# A nanobody against an ASCH domain-containing protein

The target was an ASCH domain-containing protein from Phycisphaerales, and the sequence used may represent just one domain of it.

Target sequence: MIHVAVVHKQYAELILAGEKTAELRLTKNRIVPFGRVHNNDTVYIKVASGPICAVAKVASIEAHEDLTPAKIRVLRKEVNDVVMGDSAFWNLKRTARYATVVYLKNIKPCDDGPDVSAARAANPRSAWLILER

The site joined a helical stretch, from Lys9 to Ala17, and the nearby Glu19 with a loop running from Asn106 to Asp111. Val47 and Cys53 contributed from strands.

The binder was a nanobody of 122 residues, numbered sequentially along the chain rather than by an antibody scheme.

Starting sequence: QVQLVESGGGSAQPGGSLRLSCAVSGSIRNIVIVGWFRQAPGKQRELVARIFSMLGSINYADSVKGRFTISRDNGWNTVYLQSNSLKPEDSAVYYCNVVLFRISESGFKRYWGQGTQVTVSS

The predicted pose of the binder on its target:
């Protein structure tokens, strides 16, 4: 599977700096990428309104459901050393019910990636794309 | 191998300026980040400024915004820090930093210079 994770520029910078090594998605509904990410899948990192800048492999995944604000506070303590979400991110997502933590390995700079135009047209609001082969 | 050689340090009066330079040589393919850090006695090394090669973005520490400017030449062989409106709090050893991606090791490699002293009179 090939994934494209759309991230804010500051998080892409942290990935390129070798500081952020996991990507977290918190959602109210059971939507992508929940349950759709597997070990050794390829993940391209794309800046929102910007280019693809990195590529990685999935090292491991945590999937959490039935989250509460209390469970999210615990999750933050457990993963934020490598997810590196700021306080605004965690506050915005405090009522999520689902989490996907995607741990990354073999992160490398990449200025070349798959064409996402068809997937973007089909899912214009999605910040996580799965590309079918 | 990568060699980083800083220059341009020295003494300044408050409100003065210094221009720091870092000569980058050796196997410098695939530069990801160039930057400057500093360390004052008894403190941890802190980021001053950095440039991301792919994204073109520049980060500054809040304490230097509006006073310091990082730049580089087109070939990424020299990194500069123009340090204006200097304060005694800016006194530190300033270190050049380069991050490369090494294809053969499939990993990021971080290199540091030996440092150059900046001293601003109190």
């Amino acid at each position: 599977m090939i994934h494209v994770a759309v991230v804010h520029k500051q998080y892409a910078e942290l990935i390129l700096a070798g500081e952020k090594t996991a990507e977290l998605r918190l959602t109210k509904n059971r939507i992508v990428p929940f349950g759709r990410v597997h070990n050794n899948d390829t993940v391209y990192i794309k800046v929102a309104s910007g280019p693809i800048c990195a590529v990685a492999k999935v090292a491991s995944i945590e999937a959490h459901e039935d989250l509460t604000p209390a469970k999210i506070r615990v999750l933050r303590k457990e993963v934020n050393d490598v997810v590196m979400g700021d306080s605004a991110f965690w506050n915005l997502k405090r009522t999520a019910r689902y989490a996907t933590v995607v741990y990354l390995k073999n992160i490398k700079p990449c200025d070349d990636g798959p064409d996402v135009s068809a997937a973007r047209a089909a899912n214009p609001r999605s910040a996580w794309l799965i590309l079918e082969r | 191998q990568v060699q980083l050689v800083e220059s341009g340090g020295g003494s300044a009066q408050p409100g003065g300026s210094l221009r720091l330079s870092c000569a980058v040589s050796g196997s410098i393919r695939n530069i990801v980040i160039v930057g400057w850090f500093r360390q004052a006695p008894g403190k941890q090394r802190e980021l001053v400024a950095r440039i991301f090669s792919m994204l073109g973005s520049i980060n500054y520490a809040d304490s230097v915004k509006g006073r310091f400017t990082i730049s580089r030449d087109n070939g990424w062989n020299t990194v500069y820090l123009q340090s204006n409106s200097l304060k005694p709090e800016d006194s530190a050893v300033y270190y050049c930093n380069v991050v490369l991606f090494r294809i053969s090791e499939s990993g990021f490699k971080r290199y540091w210079g030996q440092g150059t002293q900046v001293t601003v009179s109190s």

All structures and effects on binding described here were predicted by computation, not measured. Each round altered the parent, meaning the best design up to that point, and was judged against it.

## Round 1: F101Y

The binder's Phe101, in CDR3, lay against the target's Lys108 and Pro109. Changing it to tyrosine was predicted to improve binding, and the variant became the parent. Tyr101 kept the same partners, so the contacts did not explain the gain. Its hydroxyl may have suited a partly exposed position while the ring still covered the proline.

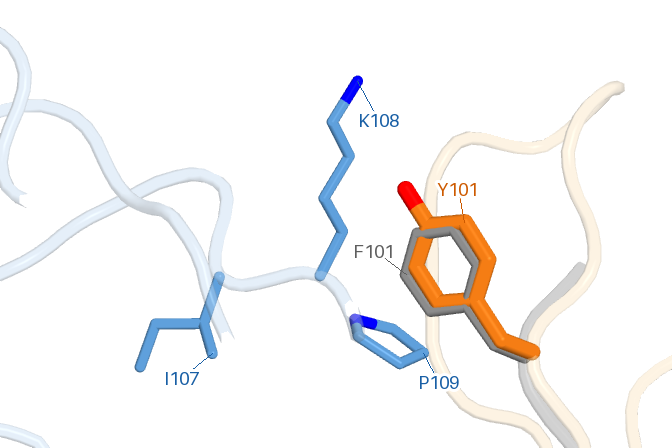
F101Y beside the target's Ile107, Lys108 and Pro109, with the old side chain gray, the new one orange and target residues blue. In every panel, a dashed line is a polar contact in that particular model; the discussion ignores those that don't recur across predictions.

## Round 2: S57T

Ser57, in the binder's CDR2, touched the target's Lys9 and formed a hydrogen bond with its Glu13. The threonine variant scored below the parent and was set aside. Both interactions survived the extra methyl group, leaving no evident cause for the decline.

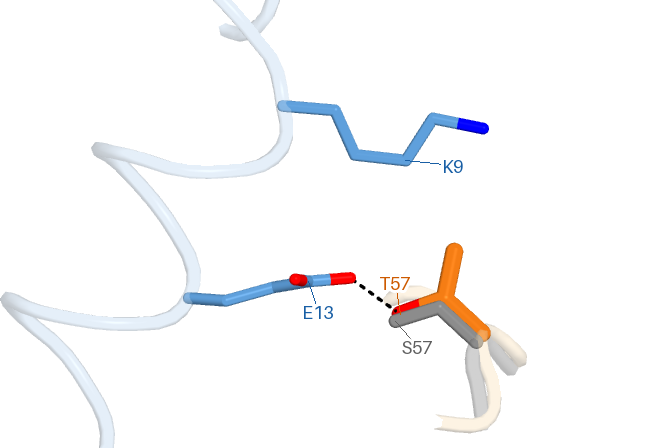
S57T with the target's Lys9 and Glu13.

## Round 3: M54I

The binder's Met54, in CDR2, reached the target's Cys53, Pro109, Cys110 and Asp111. Isoleucine here left predicted binding essentially unchanged, and the parent was retained. The shorter side chain lost Asp111 but held the rest. Elsewhere, the binder's Val32 settled against the target's Pro109, while its Arg110 lost a hydrogen bond to the backbone of the target's Ala17. These shifts may have offset one another.

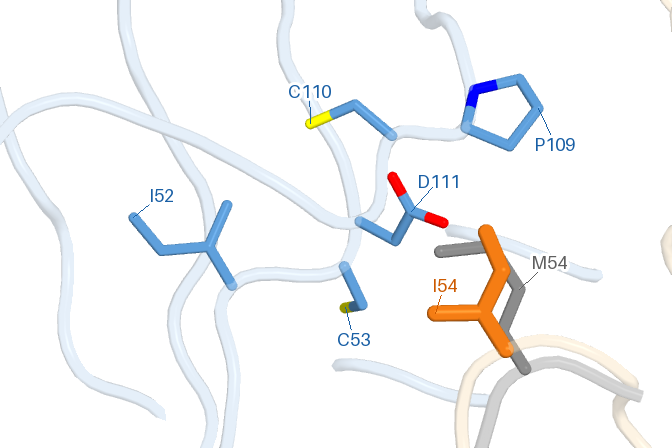
M54I among the target's Cys53, Pro109, Cys110 and Asp111.

## Round 4: N59Y

Asn59, another CDR2 residue, donated a hydrogen bond to the target's Glu13. With tyrosine in its place, the design scored far below the parent and was dropped. Tyr59 found no lasting partner, probably because the long ring could not place its hydroxyl where the amide had been. New contacts from the binder's Phe108 to the target's Leu16, and a salt bridge from its Arg110 to the target's Glu19, did not compensate.

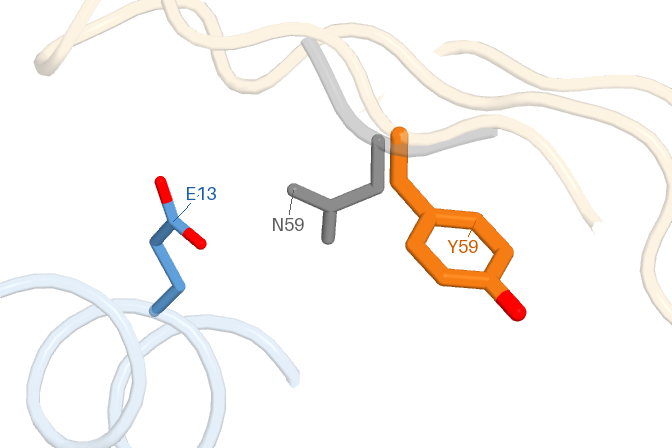
N59Y near the target's Glu13.

## Round 5: S57I

This change put isoleucine in place of the binder's Ser57, whose partners were the target's Lys9 and Glu13. It was predicted to impair binding severely and was discarded. The complex could no longer be modelled with confidence. Unlike serine or threonine, isoleucine has no hydroxyl to offer the glutamate, which may explain the larger penalty.

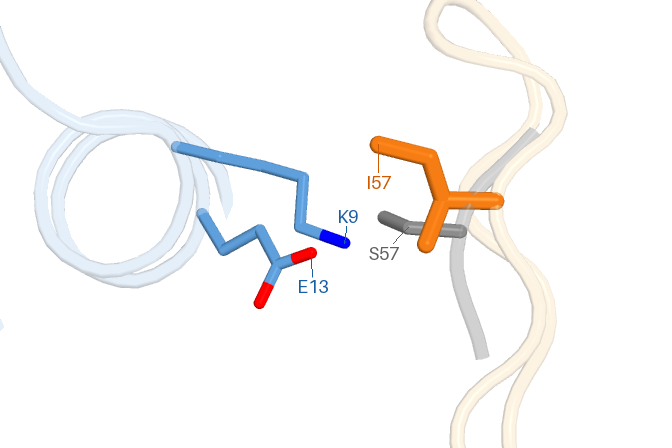
S57I with the target's Lys9 and Glu13.

## Round 6: F52N

The ring of Phe52, in CDR2, rested on Glu13 and Leu16 of the target's helix. An asparagine replacement scored far below the parent, which stayed in place. No reliable bound arrangement emerged. A small polar amide was presumably a poor substitute for a broad nonpolar face.

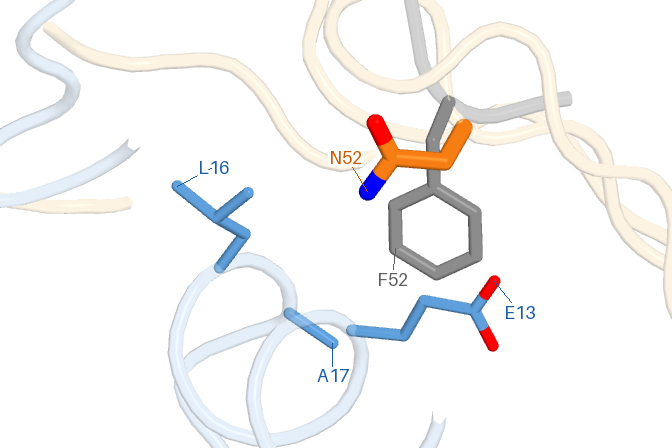
F52N beside the target's Glu13, Leu16 and Ala17.

## Round 7: F52L

Leucine was next substituted for the binder's Phe52, over the same Glu13 and Leu16 of the target. Predicted binding was again greatly impaired, and phenylalanine was kept. The nanobody's placement was uncertain here too. Together, the two variants suggested that hydrophobicity alone was insufficient and that the ring's size or flatness mattered.

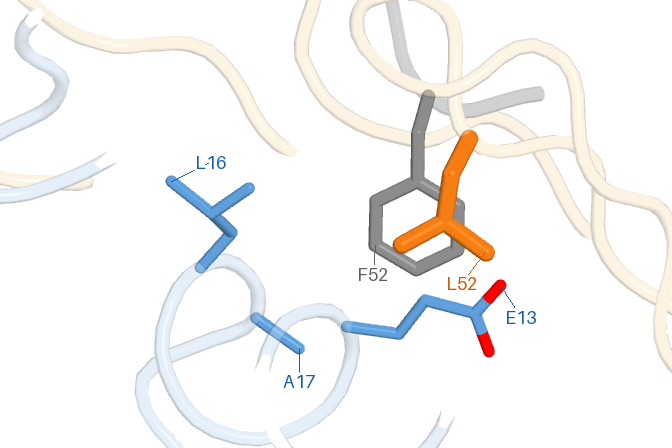
F52L beside the target's Glu13, Leu16 and Ala17.

## Round 8: F108Y

The binder's Phe108, in CDR3, lay along the target's Ile107, Lys108 and Pro109. Tyrosine scored below it and was not adopted. The new ring left that loop for the target's Leu16, touching it and forming a hydrogen bond to its backbone. Meanwhile, the binder's Phe52 lost contact with that leucine, and its Ser57 with the target's Lys9. The hydrogen bond apparently came at the expense of neighboring packing.

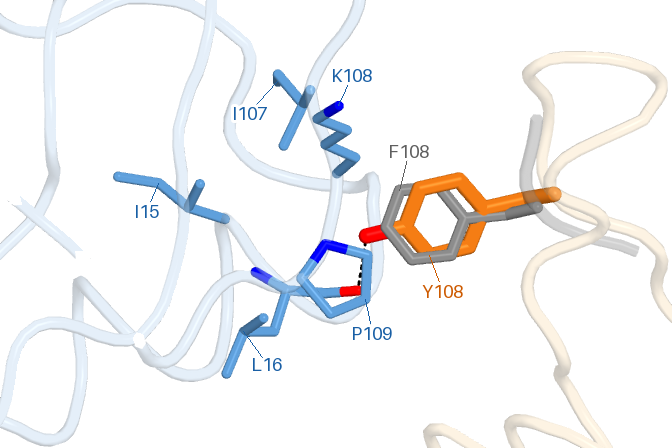
F108Y with the target's Leu16, Ile107, Lys108 and Pro109.

## Round 9: L55Q, S57H and Y101L

Three binder residues changed together. Leu55, in CDR2, had nestled against the target's Leu16, Val47 and Cys53; Ser57 had met its Lys9 and Glu13; and Tyr101 had covered its Lys108 and Pro109. The combination scored far below the parent and was rejected. No trustworthy complex was obtained. A polar group in a hydrophobic patch, added bulk at position 57 or the lost ring at 101 could each have contributed, but their effects could not be separated.

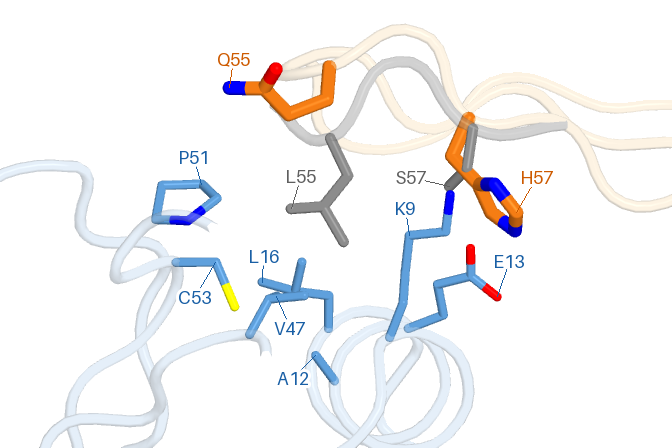
L55Q and S57H, with the variant laid onto the earlier design's pose, near the target's Lys9, Glu13, Leu16, Val47 and Cys53.

## Round 10: Y101S

The binder's Tyr101, which covered the target's Lys108 and Pro109, was changed to serine alone. A large impairment of binding was predicted, so tyrosine remained. The model gave no dependable position for the nanobody. Since phenylalanine and tyrosine had both supported a complex, the ring seemed necessary, and a hydroxyl without it inadequate.

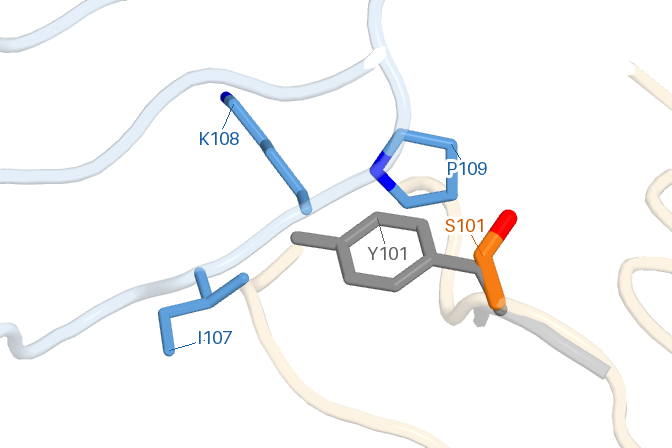
Y101S beside the target's Ile107, Lys108 and Pro109.

## Round 11: V32G

Val32, in CDR1, only grazed the target's Leu16 and Pro109. The glycine variant scored far below the parent and went no further. Gly32 made no persistent contact. The binder's Tyr101 and Phe108 both met the target's Leu16, the tyrosine also forming a hydrogen bond to its backbone, but they lost the target's Lys108 and Pro109, respectively. The binder's Ser57 also parted from the target's Lys9. Valine may therefore have braced the surrounding loops.

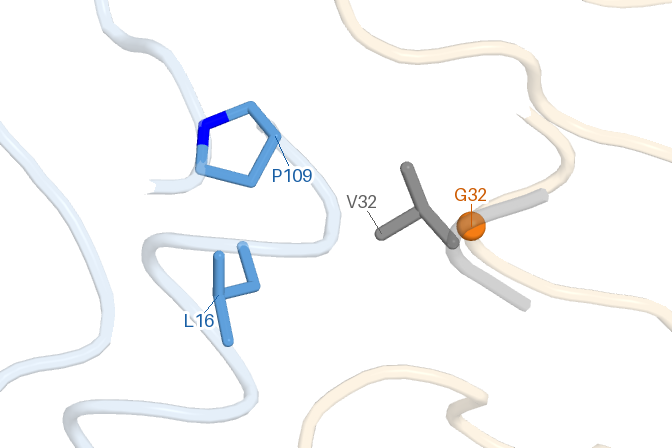
V32G with the target's Leu16 and Pro109.

## Round 12: S106N

Ser106, in the binder's CDR3, had no consistent contact with the target. Asparagine was predicted to improve binding, and this variant became the new parent. It brushed the target's own Asn106. The longer polar side chain may have extended the interface, although so light a touch hardly accounted for the gain.

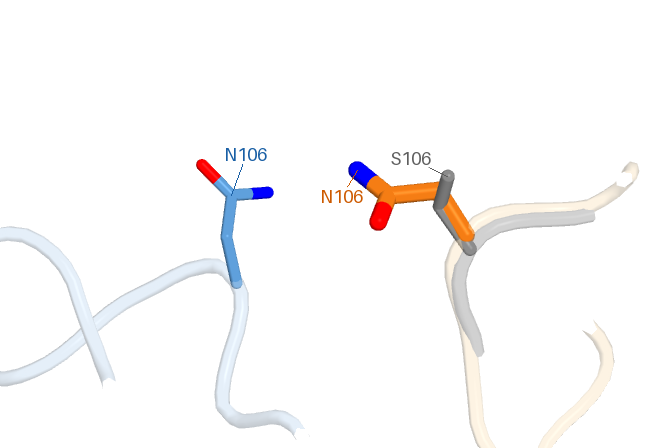
S106N near the target's Asn106.

## Round 13: I33V

The binder's Ile33, in CDR1, sat against the target's Ala17. Shortening it to valine gave a design that scored below the parent, so isoleucine stayed. Val33 still reached the alanine, and the binder's Arg110 gained a salt bridge to the target's Glu19, but its Leu55 lost the target's Cys53. The missing carbon possibly loosened the overall fit.

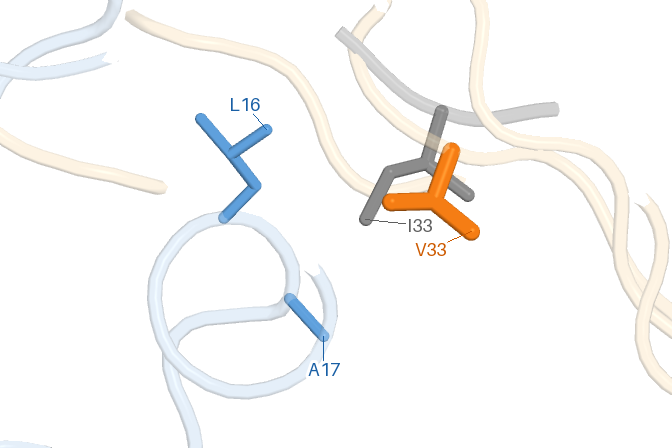
I33V beside the target's Leu16 and Ala17.

## Round 14: S57T, I103E and F108L

In the binder, Ser57 had engaged the target's Lys9 and Glu13, Ile103 in CDR3 had lacked a regular partner, and Phe108 had lined the target's Ile107 to Pro109. Changed together, they scored above the parent, and all three changes were carried forward.

Thr57 preserved serine's interactions, Glu103 stayed clear of the target, and Leu108 bridged the target's Leu16 and Ile107. The binder's Asn106 now lay against its target namesake and made a backbone hydrogen bond to it. The binder's Val32 pressed on the target's Pro109, while its Leu55 lost the target's Val47. CDR3 may have seated more closely, but no single change could be credited, and S57T alone had been unfavorable in an earlier parent.

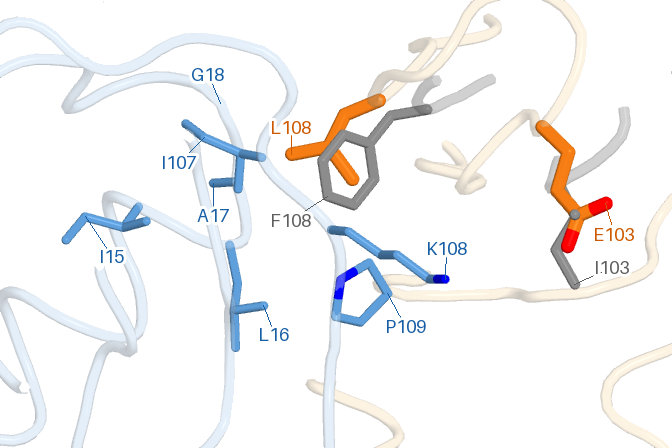
F108L and I103E with the target's Leu16, Ile107, Lys108 and Pro109.

## Round 15: M54I

Isoleucine was tried again at the binder's Met54, which still spanned the target's Cys53, Pro109, Cys110 and Asp111. The variant scored about level with the parent, and methionine was retained. Ile54 held only Cys53 and Pro109, while the binder's Tyr101 gained the target's Ile107. Methionine's extra reach again appeared dispensable.

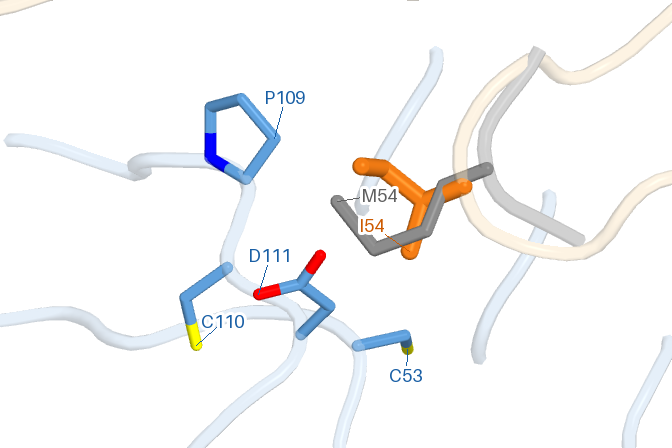
M54I among the target's Cys53, Pro109, Cys110 and Asp111.

## What the target wants from a binder

The best design was that of round 14, carrying S57T, F101Y, I103E, S106N and F108L. It scored far above the starting nanobody, and its interface was predicted with confidence.

Final sequence: QVQLVESGGGSAQPGGSLRLSCAVSGSIRNIVIVGWFRQAPGKQRELVARIFSMLGTINYADSVKGRFTISRDNGWNTVYLQSNSLKPEDSAVYYCNVVLYRESENGLKRYWGQGTQVTVSS

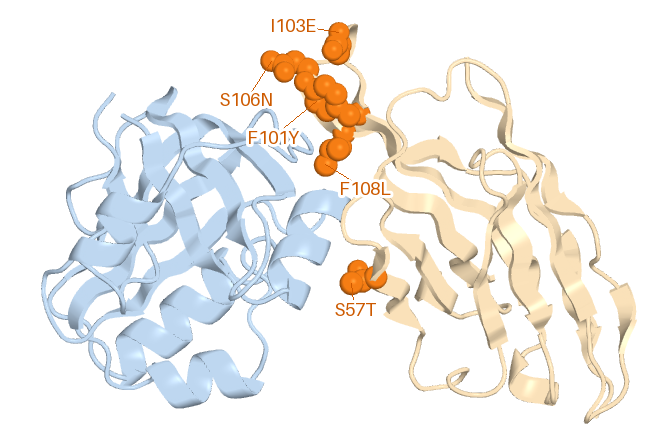
The final complex, with the target pale blue, the binder pale orange and side chains that differ from the start as orange spheres.

Against the target's helix, the predictions favored the binder's aromatic Phe52 over Glu13 and Leu16, and its Ile33 against Ala17. The target's Glu13 was best served by compact hydrogen-bond donors: asparagine at binder position 59, and serine or, in the final combination, threonine at 57. The binder's Arg50 and Arg110 paired with the target's Glu19, though neither was varied.

Toward the target's loop, the predictions favored tyrosine at binder position 101, over Lys108 and Pro109, and asparagine at 106, with either methionine or isoleucine at 54. The binder's Val32, Leu55 and Leu108 supplied nonpolar contact around the target's Leu16, although the two leucines were never tested in isolation.

The predictions disfavored losing the ring at binder position 52 or 101, trimming 32 or 33, placing isoleucine at 57, and introducing tyrosine at 59 or 108.